Designing a minibinder for a winged helix-turn-helix regulator

How does a small protein grip a surface where positive charges, polar groups and oily side chains sit close together? Burying a charged or polar group costs it contact with water, so a binder has to offer suitable partners while also fitting the nonpolar patches. Here that surface belongs to a winged helix-turn-helix transcriptional regulator from Aureivirga.

The target sequence: MKITIPQKDATNDQPLLALFDILGQNWSLRIIWSLKDGPCKFRELLYRCGTSSPTTLNKRIKELKNLHLLELSKDGYILTPLGLSLCTQLNLLKPWTKEWARKFPS

The starting design, a helical minibinder of 89 residues: SEDDFVEEDIKEAEKIDNPDEKAEFLIALAEQVARVYRKSGLHKSKRGRRIIRKIIKMIDNALKQLSPDSEEAKDLKEVKKMLEKLLKQ

Predicted starting complex, target first:
């Protein structure tokens, strides 16, 4: 699947649909979420994402860098301010996921 | 097949310009190859041995771009030894 860059003159849902395409790629959300508390090097991200594919992870990292959501630092990959802002929005899902989880007995 | 994924990983590694990123990628690749090939016996095949030797060469080239004392260099040397052991089986 090819990631579409958001258009500056987008109206209605175009930017949201572009975000859905980004987040729907394998491990994109897991990479972003894994970086919320600080930098991670490639092998730590590979472990946290649960993928066995270095190529897939590397391609996702490159895509997220090109979309200004993460960057490479001296201590590994980190979220940009834009990426951190996205994590703040994603964190709003936590109460919903707790209610959702109650549908599945342990 | 499993060696088809490794060929793709090798091509991806060749595209990585940053030495620390390349080292991290190669360590992950080497560990995966060692685990999968030992279980499947691919380290004994002509093609599998060629792939292992190519990864070792890439590791040697990556080591030239790293400080010898770095954690990445230490880990690269360790996985190189692991791959060399497979070639002797």
């Amino acid at each position: 699947m090819k990631i579409t860059i958001p258009q500056k003159d987008a109206t209605n849902d175009q930017p949201l649909l572009a975000l859905f395409d980004i987040l729907g790629q394998n491990w994109s959300l897991r990479i972003i979420w894994s970086l919320k508390d600080g930098p991670c090097k490639f092998r730590e991200l590979l472990y946290r994402c649960g993928t066995s594919s270095p190529t897939t992870l590397n391609k996702r990292i490159k895509e997220l860098k090109n979309l200004h959501l993460l960057e490479l630092s001296k201590d590994g990959y980190i979220l940009t301010p834009l990426g951190l802002s996205l994590c703040t929005q994603l964190n709003l899902l936590k109460p919903w996921t707790k209610e959702w989880a109650r549908k599945f007995p342990s | 097949s499993e060696d088809d994924f490794v060929e793709e990983d090798i091509k991806e590694a060749e595209k990585i310009d940053n030495p620390d990123e390349k080292a991290e990628f190669l360590i992950a690749l080497a560990e995966q190859v060692a685990r999968v090939y030992r279980k499947s016996g691919l380290h004994k095949s002509k093609r599998g041995r060629r792939i292992i030797r190519k990864i070792i060469k890439m590791i040697d080239n990556a080591l030239k771009q790293l400080s010898p004392d770095s954690e990445e260099a230490k880990d690269l040397k360790e996985v190189k030894k692991m791959l060399e052991k497979l070639l002797k089986q």

All structures and binding outcomes here are computed, and none has been checked by experiment. A script chooses the substitutions, always in the binder. Each candidate is built from and compared with the best design so far, the incumbent.

What happens with prolines in place of Ala28 and Leu29, and tryptophan in place of Glu72?

Prediction: Affinity decreases sharply, and no reliable complex emerges. In the starting design, Ala28 rests against target Phe42, Leu29 grazes target Pro54, and Glu72 on helix 4 forms a salt bridge with target Lys41. Prolines lack the backbone hydrogen that helices rely on and may disrupt helix 2, though the lost charge could also matter.

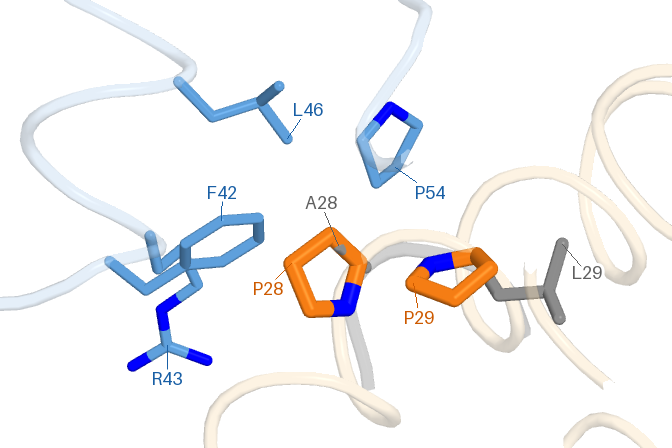
Prolines in place of Ala28 and Leu29 near target Phe42, Arg43, Leu46 and Pro54, with old side chains gray, new ones orange and target residues blue. These views use one predicted model apiece and draw its polar contacts as dashes; a bond that most other predictions lack is treated as absent in the text.

What about phenylalanine in place of Glu8, serine in place of Glu12 and aspartate in place of Glu24?

Prediction: The combination is expected to impair binding severely, leaving the binder's placement uncertain. These glutamates pair with target Lys59, Lys62 and Arg43, respectively. Removing charges from helix 1 while shortening an acid on helix 2 plausibly undoes that pairing, but no single substitution can be blamed.

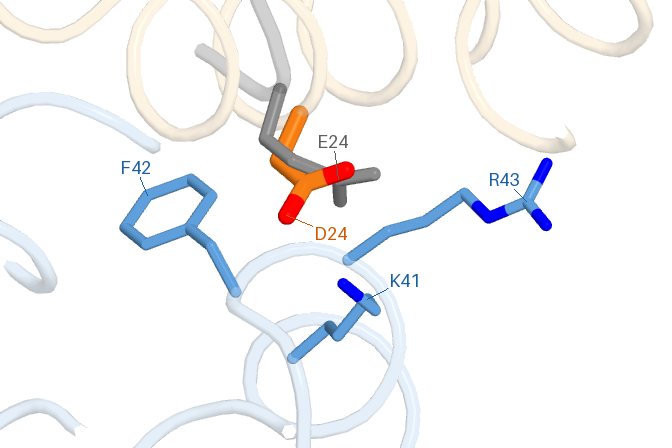
Aspartate in place of Glu24, beside target Lys41, Phe42 and Arg43.

How does tyrosine in place of Ile27 fare?

Prediction: Modelled affinity decreases. Both side chains lie against target Arg43 from helix 2, so the larger ring finds no new partner. The contacts do not explain the decline.

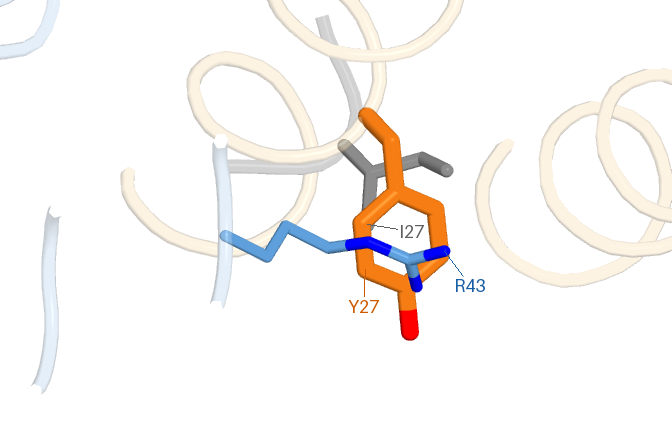
Tyrosine in place of Ile27, beside target Arg43.

What follows from methionine in place of Glu21, leucine in place of Phe25 and arginine in place of Glu72?

Prediction: Computed affinity falls steeply, with no convincing bound arrangement. In the incumbent's helix 2, Glu21 pairs with target Lys65, while Phe25 covers target Phe42, Pro54, Thr55 and Asn58. The candidate gives up that acid and that ring, and puts a positive charge near target Lys41. Any of these could contribute.

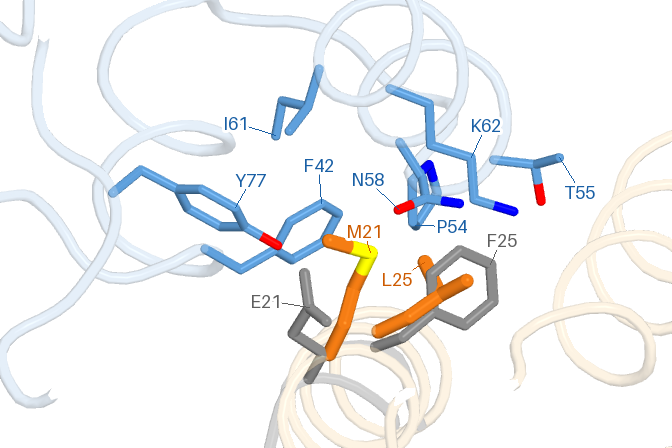
Leucine in place of Phe25 and methionine in place of Glu21, with target residues including Phe42, Pro54, Asn58 and Tyr77.

What does arginine in place of Glu12 do?

Prediction: It should greatly impair binding, and the complex becomes uncertain. Glu12 lies against target Thr55, Asn58 and Lys59, hydrogen bonding to that asparagine and pairing with target Lys62. Arginine cannot accept hydrogen bonds as a carboxylate does, and the lysines probably repel it.

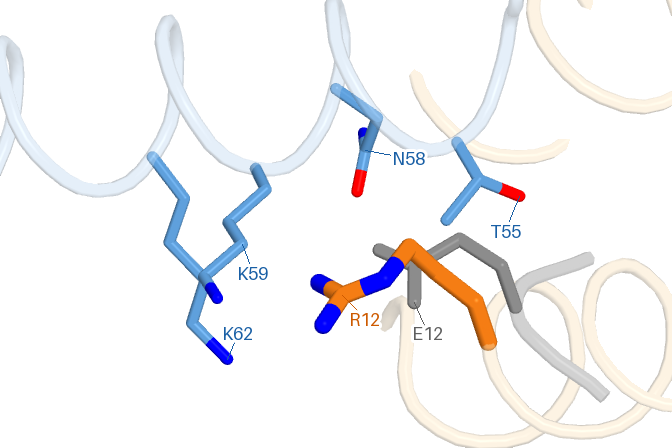
Arginine in place of Glu12, among target Thr55, Asn58, Lys59 and Lys62.

And tryptophan in place of Glu24?

Prediction: Modelled affinity increases, and this candidate becomes the incumbent. Glu24 meets target Lys41, Phe42 and Arg43, with a salt bridge and a backbone hydrogen bond to the arginine. Trp24 keeps target Lys41 and reaches Leu72, Gly76 and Tyr77 on the target's strands and adjoining loop.

Elsewhere, binder Asp9 and Gln32 gain contact with target Pro54, while binder Ile27 and Asp75 lose their hold on target Arg43. Covering a partly nonpolar patch with the broad indole ring appears to outweigh those losses.

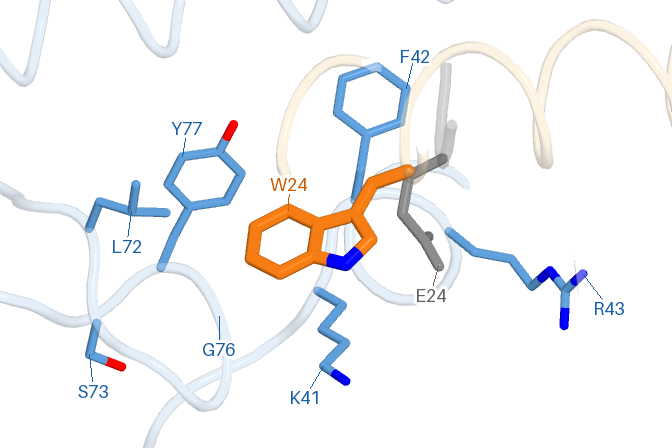
Tryptophan in place of Glu24, with target residues including Lys41, Arg43, Leu72, Gly76 and Tyr77.

What is the effect of methionine in place of Asn18?

Prediction: There is a large decrease in computed affinity. Either residue in this binder loop only brushes target Leu72. Binder Glu8 even regains a salt bridge with target Lys59, and Trp24 picks up target Phe42, so the contacts leave the result unexplained.

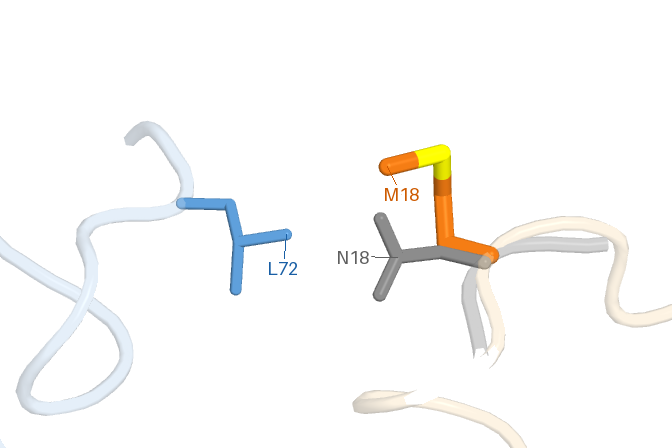
Methionine in place of Asn18, near target Leu72.

How about arginine in place of Glu21?

Prediction: This is expected to impair binding badly, and no dependable placement is found. Besides pairing with target Lys65, Glu21 lies against target Leu72 and Tyr77 and hydrogen bonds to the tyrosine. Losing the acid probably breaks up this network, with the reversed charge adding repulsion.

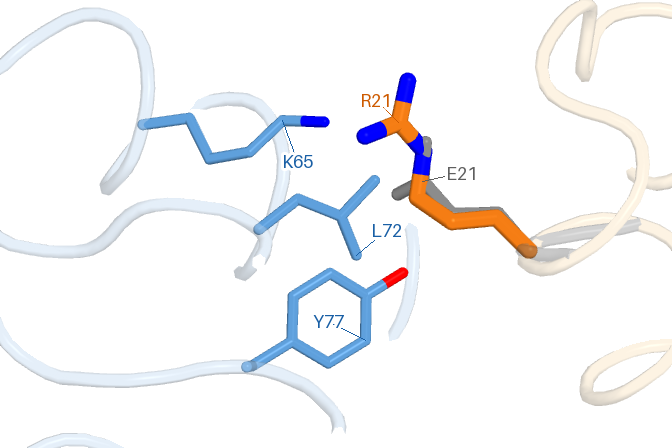
Arginine in place of Glu21, overlaid on the earlier design's pose beside target Lys65, Leu72 and Tyr77.

What comes of histidine in place of Glu8?

Prediction: Modelled affinity drops heavily, without a trustworthy complex. In this incumbent, Glu8 simply rests against target Thr55. Histidine is mostly neutral, so weaker attraction to the target's nearby lysines is one possible cause.

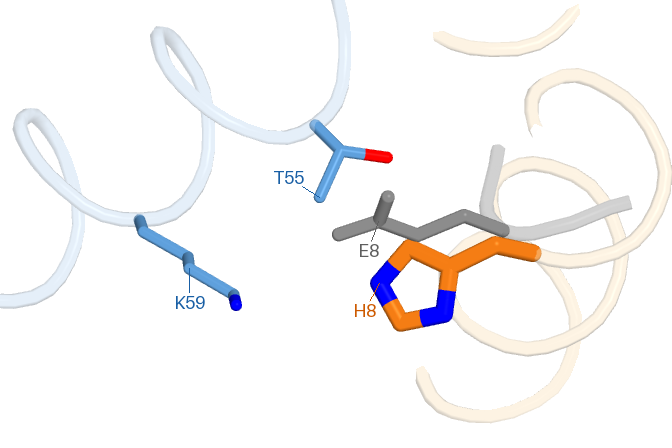
Histidine in place of Glu8, near target Thr55 and Lys59.

Where does valine in place of Ile27 lead?

Prediction: Computed affinity is essentially unchanged, and the incumbent keeps Ile27. Both residues only skim target Arg43, so trimming one carbon seems to cost little.

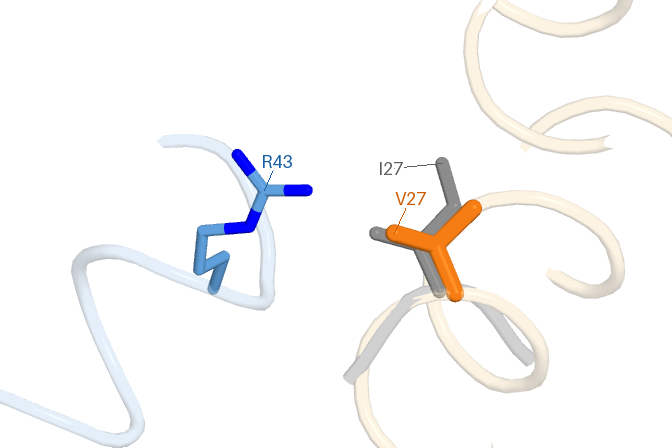
Valine in place of Ile27, beside target Arg43.

What happens with valine in place of Asp9?

Prediction: Binding is expected to be strongly impaired, and the binder has no clear seat. From helix 1, Asp9 touches target Pro54 and hydrogen bonds to both the backbone and side chain of target Thr55. Valine's side chain cannot make those bonds, which likely explains the loss.

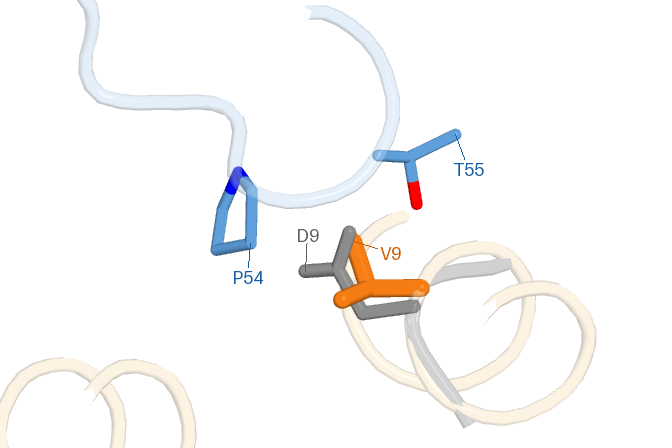
Valine in place of Asp9, overlaid on the earlier design's pose beside target Pro54 and Thr55.

How does phenylalanine in place of Glu12 compare?

Prediction: Modelled affinity decreases greatly, and the bound arrangement is unresolved. The ring has no charge and cannot reproduce the hydrogen bond to target Asn58. Together with the arginine and serine candidates, this suggests that the position needs its acid.

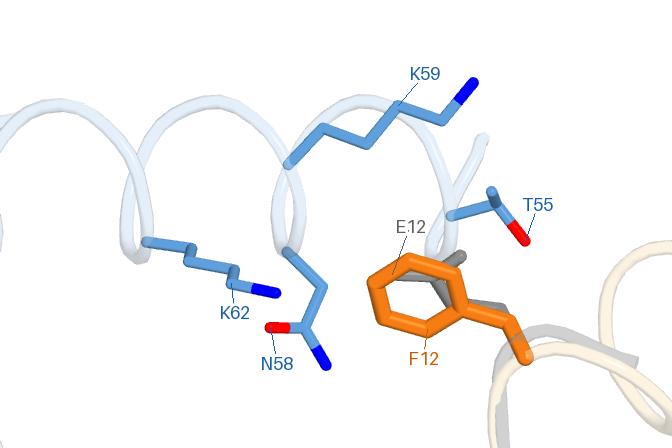
Phenylalanine in place of Glu12, among target Thr55, Asn58, Lys59 and Lys62.

What about glutamine in place of Phe25?

Prediction: A steep fall in computed affinity follows, with no credible docking. Phe25 sits against target Phe42, Pro54, Thr55 and Asn58. A flexible amide is probably a poor substitute for its flat, nonpolar face. The earlier leucine candidate also lacks this ring, though it carries other substitutions.

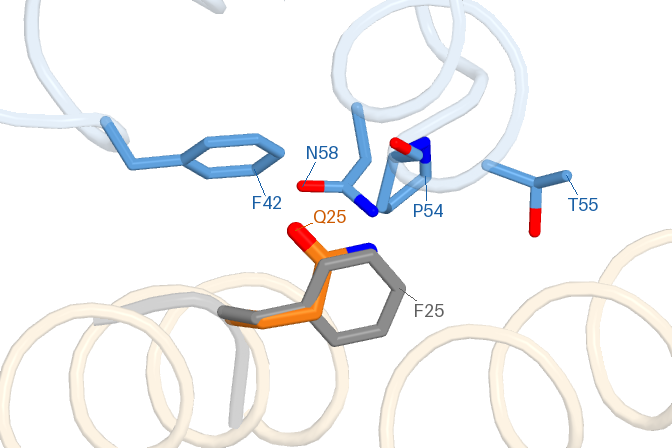
Glutamine in place of Phe25, overlaid on the earlier design's pose among target Phe42, Pro54, Thr55 and Asn58.

What does tyrosine in place of Trp24 do?

Prediction: It is expected to impair binding substantially. Tyr24 keeps target Lys41, Leu72 and Tyr77 but trades target Gly76 for Phe42, and binder Asp9 loses its bond to the backbone of target Thr55. The indole's particular size and shape seem to matter more than simply being aromatic.

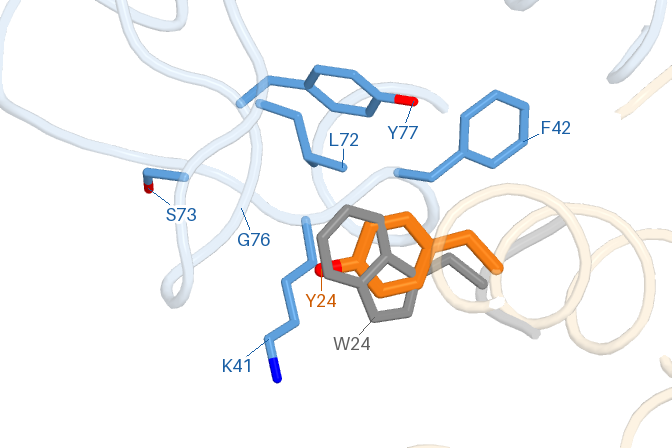
Tyrosine in place of Trp24, with target residues including Lys41, Phe42, Leu72, Gly76 and Tyr77.

And serine in place of Glu8?

Prediction: Computed affinity decreases sharply. The short serine hardly reaches target Thr55, against which the glutamate rests. Like histidine and phenylalanine here, it also removes a negative charge, which may be the common cost.

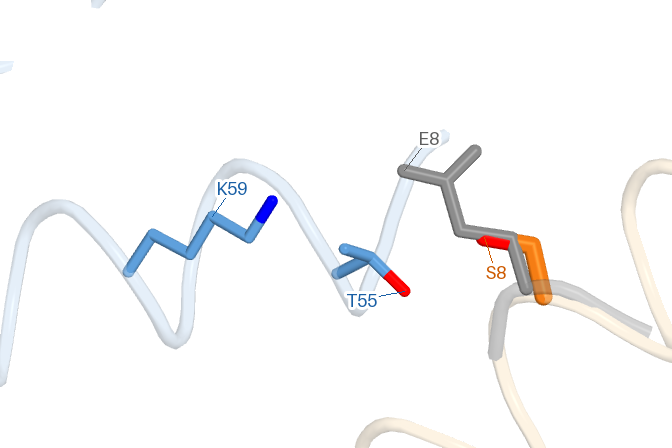
Serine in place of Glu8, near target Thr55 and Lys59.

What follows from glutamate in place of Phe5?

Prediction: The substitution is expected to improve binding, and Glu5 joins Trp24 in the incumbent. Neither residue at this helix 1 position makes lasting contact with the target. Elsewhere, binder Ala28 gains target Arg43, and Phe25 loses target Thr55. Long-range attraction to the basic surface might help, but the contacts offer no clear explanation.

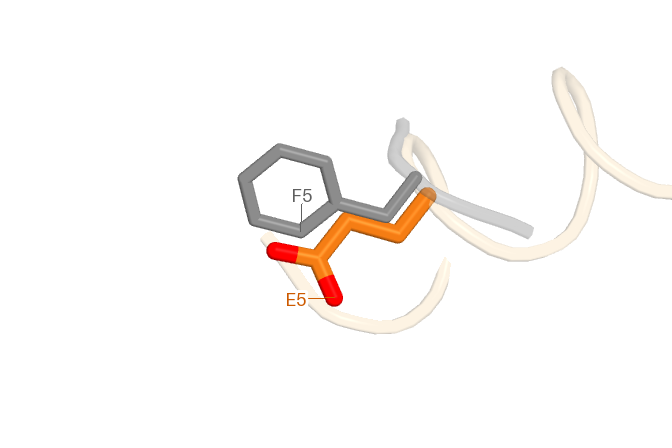
Glutamate in place of Phe5, with no target residue close enough to draw.

How does a candidate fare with leucine in place of Asp20 and aspartates in place of Glu31 and Glu72?

Prediction: Modelled affinity increases, and all three pass into the incumbent. On helix 2, Leu20 lightly brushes target Lys74, whereas Asp20 has no steady partner. Asp31 preserves the contact and salt bridge with target Arg43, and Asp72 preserves the bridge to target Lys41. Shorter acids may give up less flexibility on binding, but no substitution can be credited alone.

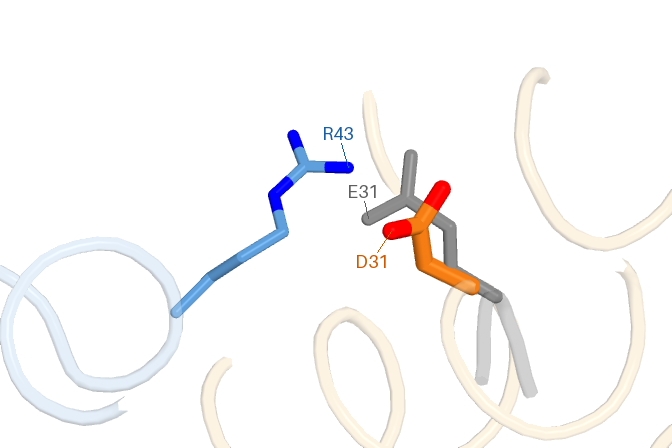
Aspartate in place of Glu31, beside target Arg43.

What comes of valine in place of Ile16, phenylalanine in place of Ala28 and alanine in place of Asp31?

Prediction: Computed affinity is far lower. Binder loop position 16 grazes target Asn58 either way. Ala28 sits against target Phe42 and Arg43, whereas Phe28 meets target Leu46, Ser52 and Pro54, and Ala31 forfeits the salt bridge to target Arg43.

Binder Phe25 regains target Thr55, but Asp9 loses its bond to that residue's backbone, Ile27 leaves target Arg43, and Gln32 leaves target Pro54. Crowding by the ring, the missing acid or both could be responsible.

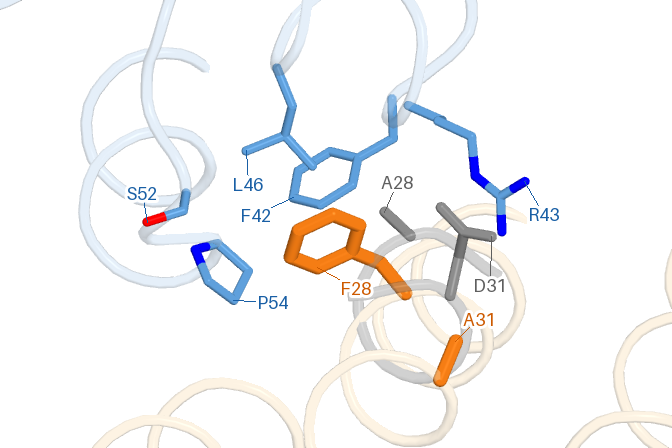
Phenylalanine in place of Ala28 and alanine in place of Asp31, near target Phe42, Arg43, Leu46, Ser52 and Pro54.

What happens with arginines in place of Glu12 and Ala28, and lysine in place of Gln32?

Prediction: Together they should impair binding severely, and no reliable complex forms. They add positive charge facing a basic surface, crowd the space by target Phe42 and Arg43, and replace the glutamine that bonds to the backbone of target Ser52. Arg12 alone is very damaging in the starting design, so it may suffice here.

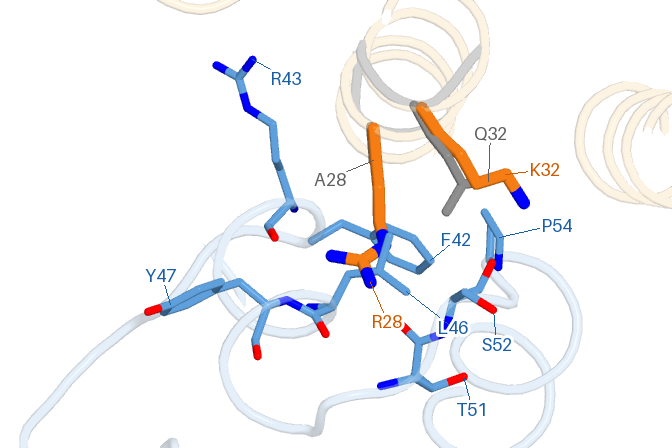
Arginine in place of Ala28 and lysine in place of Gln32, overlaid on the earlier design's pose near target residues including Phe42, Arg43, Ser52 and Pro54.

The best design overall carries Glu5, Leu20, Trp24, Asp31 and Asp72. Its predicted affinity is far above that of the starting design, and its interface is modelled with confidence.

Its sequence: SEDDEVEEDIKEAEKIDNPLEKAWFLIALADQVARVYRKSGLHKSKRGRRIIRKIIKMIDNALKQLSPDSEDAKDLKEVKKMLEKLLKQ

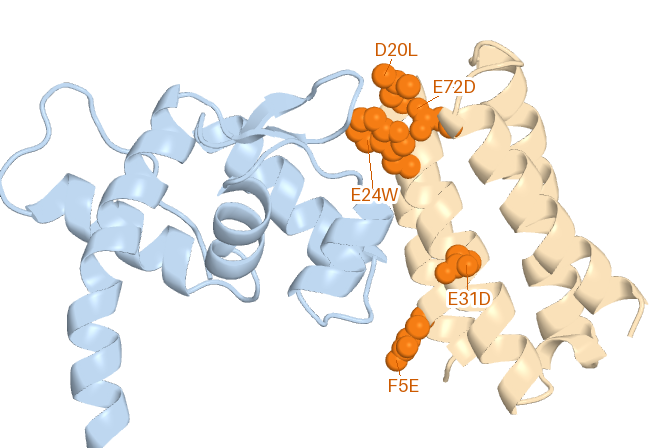
The whole final complex, with the target pale blue, the binder pale orange and side chains that differ from the start as orange spheres.

For this target, the predictions favor an aromatic center on helix 2 surrounded by acids. Binder Trp24 covers target Lys41, Leu72, Asp75, Gly76 and Tyr77, while Phe25 fits against target Phe42, Pro54 and Asn58. Hydrogen bonds run from binder Asp9 to target Thr55, Glu12 to target Asn58, Glu21 to target Tyr77, and Gln32 to the backbone of target Ser52. Salt bridges join Glu21 to target Lys65, Asp31 to target Arg43, and Glu71 and Asp72 to target Lys41. Glutamate is also favored at binder positions 5 and 8, although neither has a steady contact in the final complex, and position 27 suits isoleucine or valine better than tyrosine.

The predictions argue against removing the binder's acids at 8, 9, 12 or 21, exchanging its rings at 24 and 25, or putting methionine in place of Asn18. More tentatively, since the evidence comes from combined substitutions, they favor keeping position 28 small, helix 2 free of proline, and new positive charges away from the target's lysines and arginine.